Interviewer: What is the target?

Designer: It is a plasmid stabilization protein from Planctomycetia. The site spans helices and neighbouring loops and strands, mixing aromatic side chains with several arginines.

Interviewer: The target sequence is: MHPEAEAEYEQALGWYLDRSQQAAARFEAAFDEAVEAIRSHPAMFPRCDEAHRYVSLRRFPYSLIYRVEGDAATILAVAHSRRRPGYWSGRV

The starting minibinder, of 85 residues, is: QSYTARMLDRFIDLLSKDDSAASKKAYEDAKEVEKVEKDKEKEKAMVAVIAAYDAESEKSGSMTEEIFDLIIEFLSEVPWREQYQ

Structure prediction before any mutation:
Amino acid sequence: MHPEAEAEYEQALGWYLDRSQQAAARFEAAFDEAVEAIRSHPAMFPRCDEAHRYVSLRRFPYSLIYRVEGDAATILAVAHSRRRPGYWSGRV
Amino acid sequence: QSYTARMLDRFIDLLSKDDSAASKKAYEDAKEVEKVEKDKEKEKAMVAVIAAYDAESEKSGSMTEEIFDLIIEFLSEVPWREQYQ
């Protein structure tokens, strides 16, 4: 997981933890489910550009932006739906 | 009517339909938040009511899916709202 994506995840989780522990638990579960979906089926989800694919979290307005390299998938962003599309494009 | 005021009205409505002790207390707290005039202070107060409700409903396992959906919707938008929305 890219360090900036990890920071975005931790920021989002912390936001919910401070305000509703039950929403935070669901966010963590939705995130873990999306990570497992990427791991199991890295090419199943749509592209958002030539280099990146995305999967949306259930019930939350966040998506995991990821890239596939061989057998590995790297999560580059945990992107809130209000963020500008492609803001992750400089992440390697 | 502001986004926060609309969300508060929906929250009050959902709480009024639930008989749990957590819902009844949160309803009373939310009615007090309705009286707050400054939108940013109302938003902060609503966040505090949600936190207290969340803690209390967790003990009893009483939060409904409709209330969960509202809480997720409201909290998810707070960091991205412009000054007046």
């Amino acid at each position: 997981m890219h360090p900036e994506a990890e920071a975005e995840y931790e920021q989002a989780l912390g936001w919910y933890l401070d305000r509703s522990q039950q929403a935070a638990a669901r966010f963590e579960a939705a995130f873990d489910e999306a990570v497992e979906a990427i791991r199991s089926h890295p090419a199943m989800f749509p592209r958002c550009d030539e280099a990146h694919r995305y999967v949306s979290l259930r019930r939350f307005p966040y998506s995991l932006i990821y890239r596939v390299e061989g057998d590995a998938a790297t999560i580059l962003a945990v992107a809130h739906s209000r963020r500008r599309p492609g803001y992750w494009s400089g992440r390697v | 009517q502001s986004y926060t005021a609309r969300m508060l009205d929906r929250f009050i409505d959902l709480l009024s339909k639930d008989d749990s002790a957590a819902s009844k207390k949160a309803y009373e707290d939310a009615k007090e938040v309705e009286k707050v005039e400054k939108d940013k202070e109302k938003e902060k107060a609503m966040v505090a009511v949600i936190a207290a409700y969340d803690a209390e409903s967790e003990k009893s396992g009483s939060m409904t899916e409709e209330i969960f959906d509202l809480i997720i919707e409201f909290l998810s938008e707070v960091p991205w709202r412009e000054q007046y929305q």

How do they meet?

Designer: The binder's third helix lies against the target's Arg19 to Gln22, while its fourth runs past the target's Trp15, Arg26, Arg59 and Arg82. All structures and binding effects here are computed, with none measured in a laboratory.

Interviewer: Each variant changes the binder and is compared with the incumbent, the best design so far. What does lysine in place of Glu77 do?

Designer: Predicted affinity is lower. Glu77 forms a salt bridge with the target's Arg82, and lysine puts a positive charge beside that arginine, probably turning attraction into repulsion.

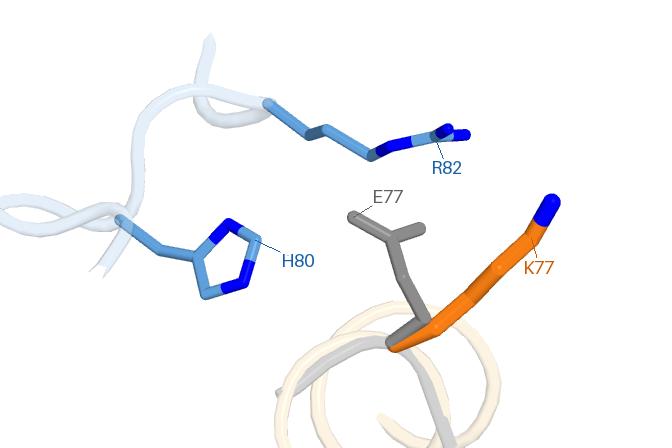
Lysine (orange) in place of Glu77 (gray), with the target's His80 and Arg82 in blue. Only one of the repeated predictions is pictured each time, with dashes for its possible hydrogen bonds; the text counts only contacts that most of the models share.

Interviewer: And methionine in place of Leu75?

Designer: Predicted affinity is much lower. Leu75 rests against the target's Arg19 and hydrogen-bonds through its backbone to Trp15. The variant cannot be placed reliably on the target, so contacts cannot explain the loss.

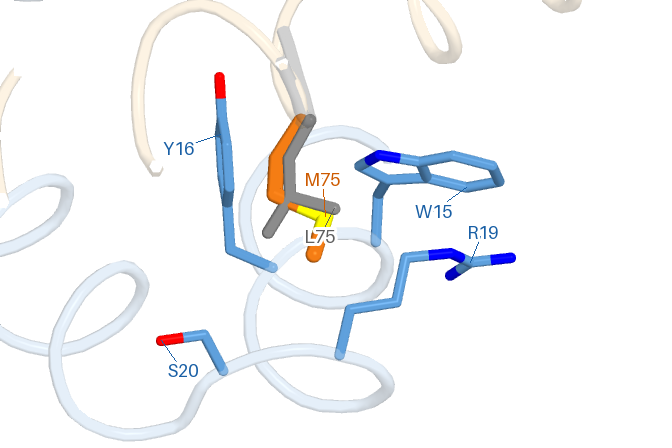
Methionine in place of Leu75, near the target's Trp15, Tyr16 and Arg19.

Interviewer: What about serine in place of Asp54?

Designer: That lowers predicted affinity. Asp54 hydrogen-bonds to the target's Ser20 and Gln22 and to the backbone of Gln21 and Gln22. Serine keeps only the Ser20 bond and its own backbone bond to Gln22, apparently too short to span the network. Elsewhere, binder Ser57 and Trp80 lose hydrogen bonds, while Tyr84 gains one.

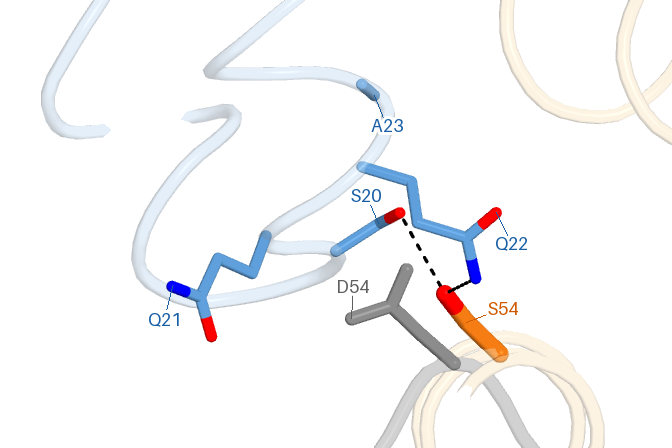
Serine in place of Asp54, beside the target's Ser20, Gln21 and Gln22.

Interviewer: And threonine in place of Asp54?

Designer: Predicted affinity is far lower, and no dependable binding arrangement emerges. Like serine, threonine lacks the carboxylate, and its branched shape may be an added handicap.

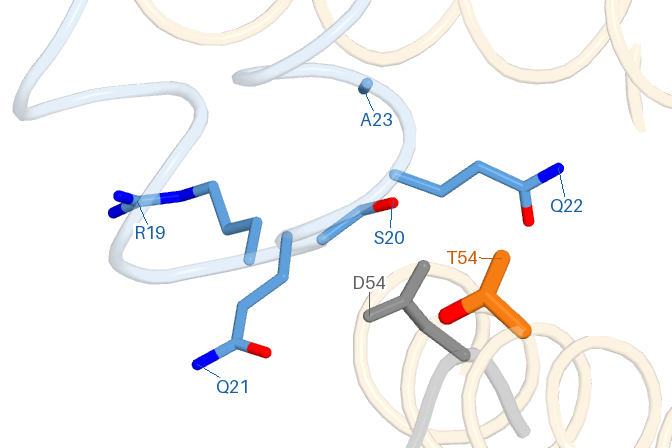
Threonine in place of Asp54, with the target's Arg19 through Ala23.

Interviewer: What comes of alanine in place of Glu58, with leucine in place of both Phe68 and Gln83?

Designer: Predicted affinity is higher, making this the incumbent. Ala58 largely lets go of the target's Gln22. Leu68 keeps phenylalanine's contacts with the target's Gln22 and Arg26 and adds Ala23, while Leu83 reaches the target's Gln11, where glutamine had no lasting partner. Binder Met63, Ile72 and Glu82 also gain packing, though Asp54 and Trp80 give up some hydrogen bonding. A closer fit may be responsible, but no single change can take the credit.

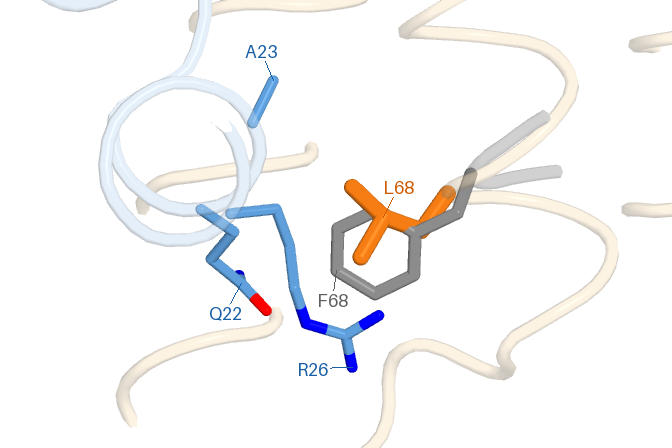
Leucine in place of Phe68, with the target's Gln22, Ala23 and Arg26.

Interviewer: How does aspartate in place of Glu65 fare?

Designer: Predicted affinity is essentially unchanged, so the incumbent keeps Glu65. Glutamate pairs with the target's Arg26 and Arg59, the shorter aspartate with Arg26 alone. New contacts from binder Asp69 and Ile72 to that same Arg26 may compensate.

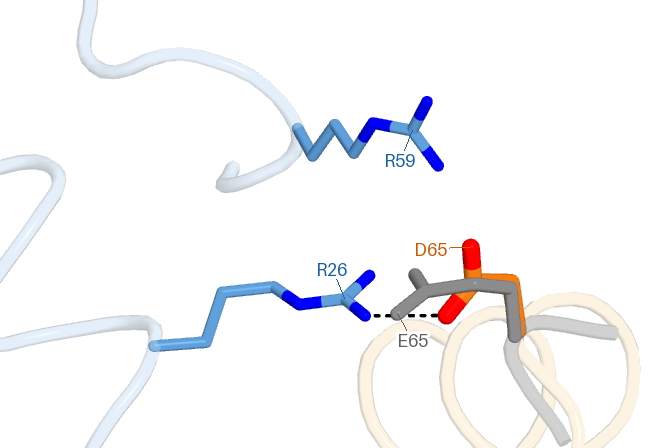
Aspartate in place of Glu65, with the target's Arg26 and Arg59.

Interviewer: Take leucine in place of Met63, asparagine in place of Leu75 and phenylalanine in place of Val78.

Designer: Together they lower predicted affinity. Each keeps its target partners: Gln22 for position 63, Trp15, Tyr16 and Arg19 for 75, and Trp15 for 78. The contacts leave the loss unexplained, though partly burying a polar asparagine could be costly.

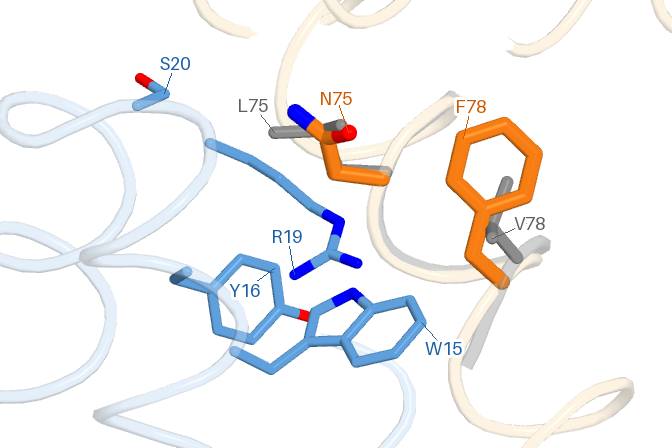
Asparagine in place of Leu75 and phenylalanine in place of Val78, near the target's Trp15, Tyr16 and Arg19.

Interviewer: What about alanine in place of Val33, aspartate in place of Glu56 and tyrosine in place of Trp80?

Designer: This variant has higher predicted affinity, and all three changes carry forward. Positions 33 and 56 make no lasting target contact before or after. Trp80 lies against the target's His80 and Arg82, and tyrosine against Arg82 only, so the contacts do not account for the gain.

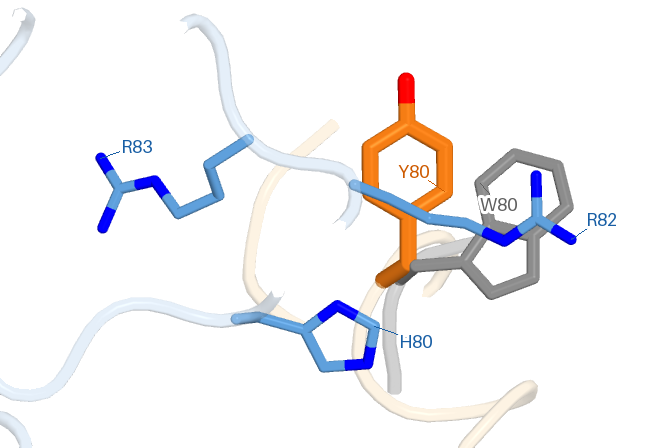
Tyrosine in place of Trp80, with the target's His80, Arg82 and Arg83.

Interviewer: And lysine in place of Asp54, glutamate in place of Ile72 and serine in place of Val78?

Designer: Predicted affinity is far lower, with no trustworthy model of the complex. In the incumbent, Asp54 holds its hydrogen-bond network, Ile72 sits against the target's Ala23, Arg26 and Phe60, and Val78 meets the target's Trp15. Reversing a charge or making either nonpolar contact polar could each do harm.

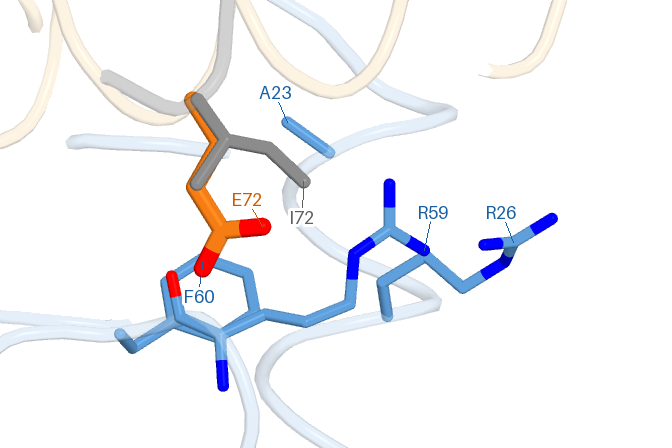
Glutamate in place of Ile72, overlaid on the earlier design's pose, with the target's Ala23, Arg26 and Phe60.

Interviewer: What happens with glutamate in place of Ala58, tryptophan in place of Tyr80 and phenylalanine in place of Tyr84?

Designer: Predicted affinity comes out lower. Position 58 still only grazes the target, position 80 still meets its Arg82, and position 84 its His80 and Arg83. Two changes restore starting residues and the third removes a hydroxyl, but the contacts identify no cause.

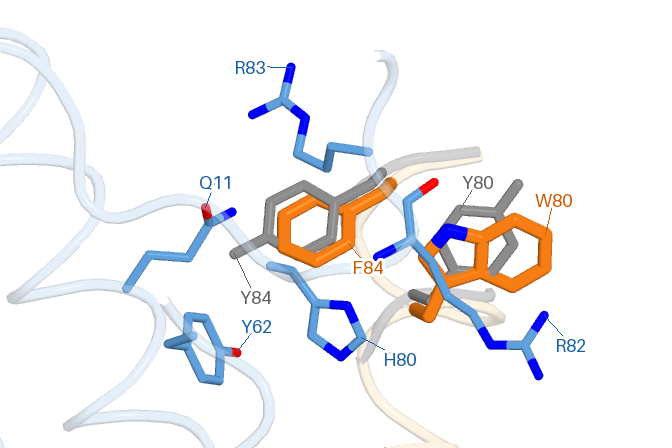
Phenylalanine in place of Tyr84 and tryptophan in place of Tyr80, near the target's His80, Arg82 and Arg83.

Interviewer: Consider serine in place of Ile50, aspartate in place of Glu77 and methionine in place of Val78.

Designer: The result is lower predicted affinity. Serine loses Ile50's faint contact with the target's Arg19 and Ser20. Aspartate retains the salt bridge to the target's Arg82, and methionine stays on its Trp15, so the reason is unclear.

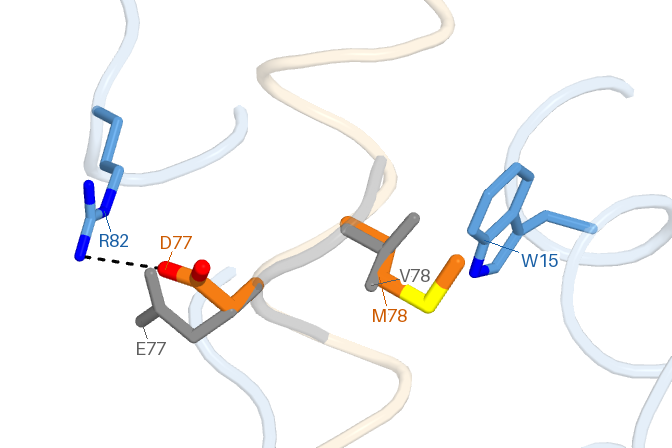
Aspartate in place of Glu77 and methionine in place of Val78, with the target's Trp15 and Arg82.

Interviewer: How about tyrosine in place of Ala51, threonine in place of Asp54 and histidine in place of Tyr84?

Designer: Predicted affinity is much lower. Tyrosine adds packing against the target's Asp18 and Arg19, but threonine loses aspartate's side-chain hydrogen bonds, and histidine loses the target's His80. Binder Ser57, Leu68 and Leu83 shed contacts too. Threonine is a likely contributor, given its earlier effect alone.

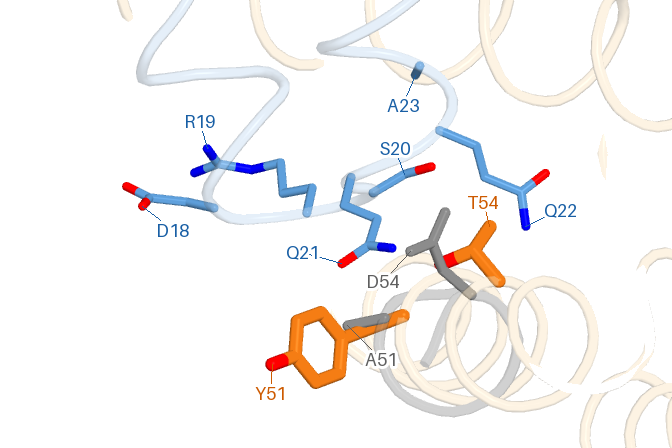
Threonine in place of Asp54 and tyrosine in place of Ala51, with the target's Asp18 through Ala23.

Interviewer: And lysine in place of Val47, aspartate in place of Glu65 and arginine in place of Leu83?

Designer: They leave predicted affinity far lower. Valine's packing against the target's Arg19 gives way to a positive charge beside it. Position 83 leaves the target's Gln11 and Trp15 and brings its new charge near the target's own Arg83. Aspartate keeps its bridge to the target's Arg26 and is about neutral alone, which points to repulsion from the other two.

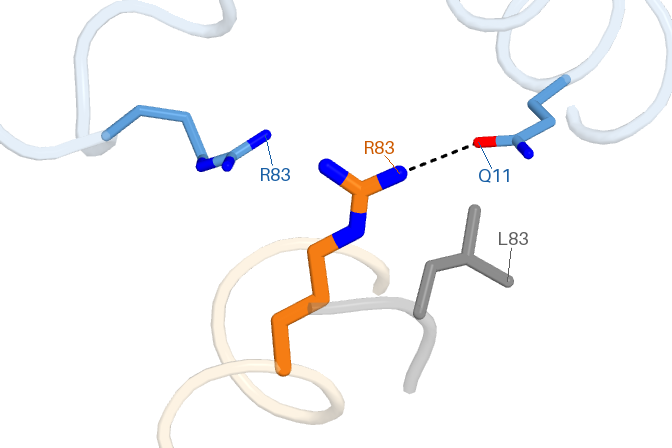
Arginine in place of Leu83, with the old binder overlaid on the new pose, near the target's Gln11 and Arg83.

Interviewer: What follows from valine in place of Ile71, serine in place of Glu77 and phenylalanine in place of Tyr80?

Designer: Predicted affinity is lower. Valine, like isoleucine, skims the target's Ser20 and Ala23, and phenylalanine adds contact with its His80. However, serine gives up the salt bridge to the target's Arg82, and binder Leu83 slips off the target's Trp15. Either loss may contribute.

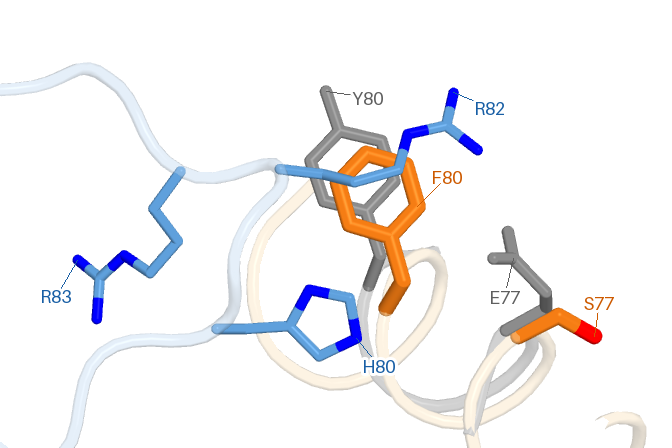
Phenylalanine in place of Tyr80 and serine in place of Glu77, with the target's His80, Arg82 and Arg83.

Interviewer: And threonine in place of Ile71?

Designer: That makes predicted affinity much lower. Both residues only brush the target's Ser20 and Ala23, so direct contacts offer no explanation. Isoleucine may support the binder's own helix packing in a way that polar threonine cannot.

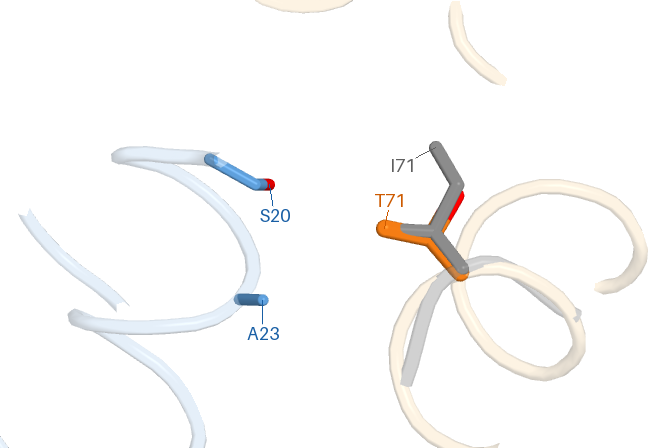
Threonine in place of Ile71, with the target's Ser20 and Ala23.

Interviewer: What about tryptophan in place of Leu68, tyrosine in place of Asp69 and lysine in place of Glu77?

Designer: Here predicted affinity is far lower. Tryptophan keeps leucine's partners, but tyrosine trades a salt bridge with the target's Arg59 for packing, and lysine again sets a positive charge beside the target's Arg82. Binder Met63 and Ile72 also lose contacts. Removing acids opposite arginines plausibly matters, and the added bulk may too.

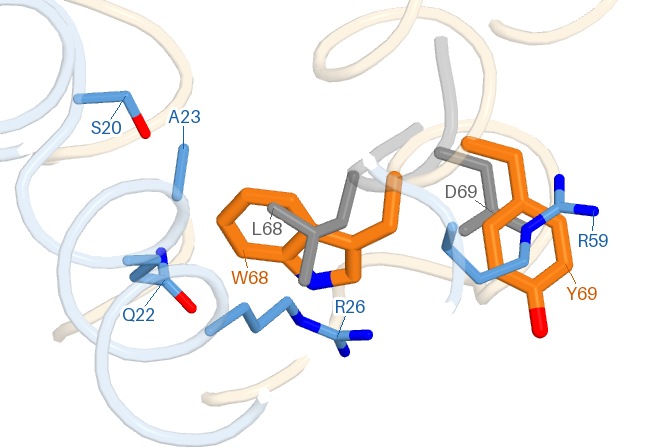
Tryptophan in place of Leu68 and tyrosine in place of Asp69, near the target's Gln22, Arg26 and Arg59.

Interviewer: What does aspartate in place of Leu75 do?

Designer: It gives much lower predicted affinity. Leucine lies against the target's Tyr16 and Arg19, whereas aspartate hydrogen-bonds to its Tyr16, Tyr62 and His80. The binder shifts, and its Asp54 and Ser57 lose bonds to the target's Gln22. The new bonds probably cannot repay that disruption and the cost of burying a charge among aromatic rings.

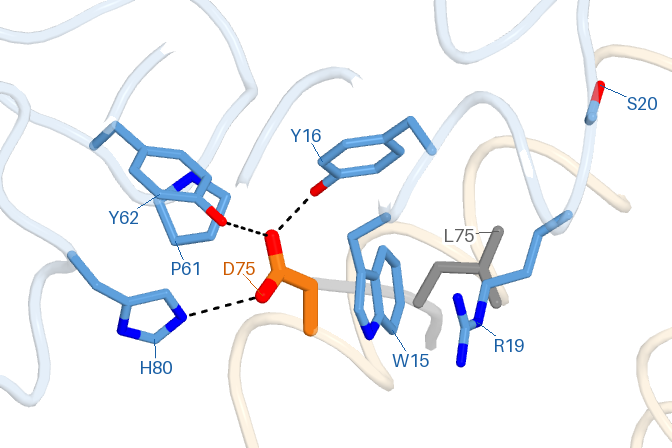
Aspartate in place of Leu75, with the target's Trp15, Tyr16, Tyr62 and His80.

Interviewer: And leucine in place of Asp54?

Designer: Predicted affinity is far lower, and the binder finds no convincing placement. Leucine resembles aspartate in shape, but its side chain cannot hydrogen-bond to the target's Ser20 or the adjoining backbone, suggesting that shape alone is insufficient.

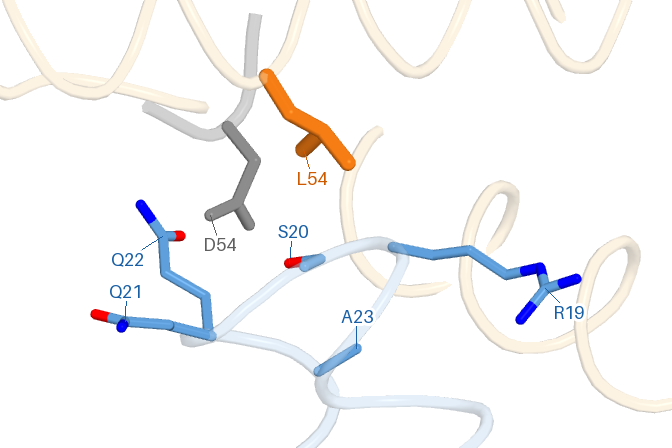
Leucine in place of Asp54, with the target's Arg19 through Ala23.

Interviewer: How about methionine in place of Pro79?

Designer: Predicted affinity is higher, and this variant becomes the incumbent. Proline touches only the target's Trp15, while methionine reaches its Ala12, Trp15, Tyr16 and Tyr62. The long, flexible side chain seems to fill an aromatic hollow, and removing proline may also ease the helix. Binder Tyr84 gains a hydrogen bond to the target's Gln11, while Ile72 loses the target's Ala23.

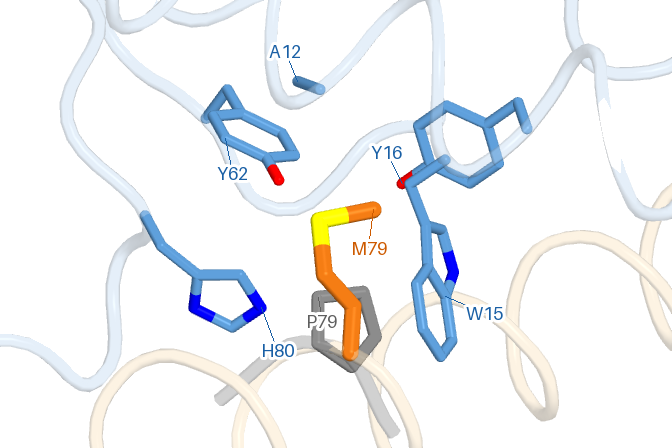
Methionine in place of Pro79, with the target's Ala12, Trp15, Tyr16 and Tyr62.

Interviewer: Which design is best overall?

Designer: That incumbent, whose predicted affinity is far higher than the starting binder's. It carries Ala33, Asp56, Ala58, Leu68, Met79, Tyr80 and Leu83, and its interface is modelled with confidence.

Its sequence is: QSYTARMLDRFIDLLSKDDSAASKKAYEDAKEAEKVEKDKEKEKAMVAVIAAYDADSAKSGSMTEEILDLIIEFLSEVMYRELYQ

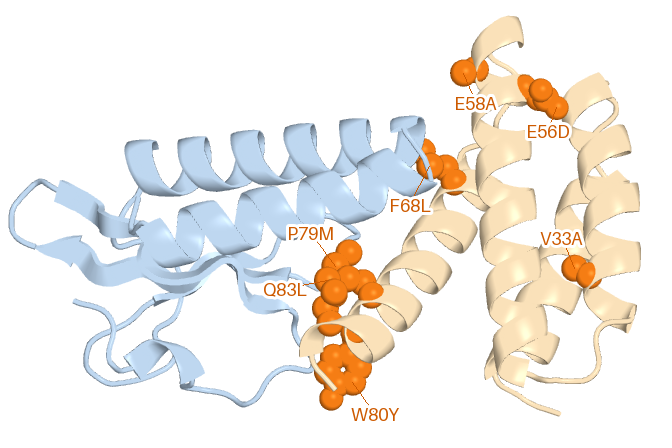
The whole final complex, with the target pale blue, the binder pale orange and side chains that differ from the start as orange spheres.

Interviewer: So what does this target want from a binder?

Designer: The predictions favor aspartate at binder position 54, hydrogen-bonding to the target's Ser20 to Gln22 with Ser57 alongside. They also favor acids facing the target's arginines: Glu77 opposite Arg82, Asp69 opposite Arg59, and either glutamate or aspartate at 65 opposite Arg26.

Around the target's Trp15 and Tyr16, they favor nonpolar side chains, most clearly the binder's Leu75 and Met79, with Val78 beside them. Binder Ile71 appears important despite its slight contact. Leu68, Ile72, Tyr80, Leu83 and Tyr84 extend the binder's packing, although the evidence for each comes from combined changes.

The predictions argue against positive charges near the target's Arg19, Arg82 or Arg83, against replacing the binder's Asp54, and against polar residues at binder positions 71 and 75. Even methionine is disfavored at 75, so a side chain there seems to need a fitting shape as well as nonpolar character.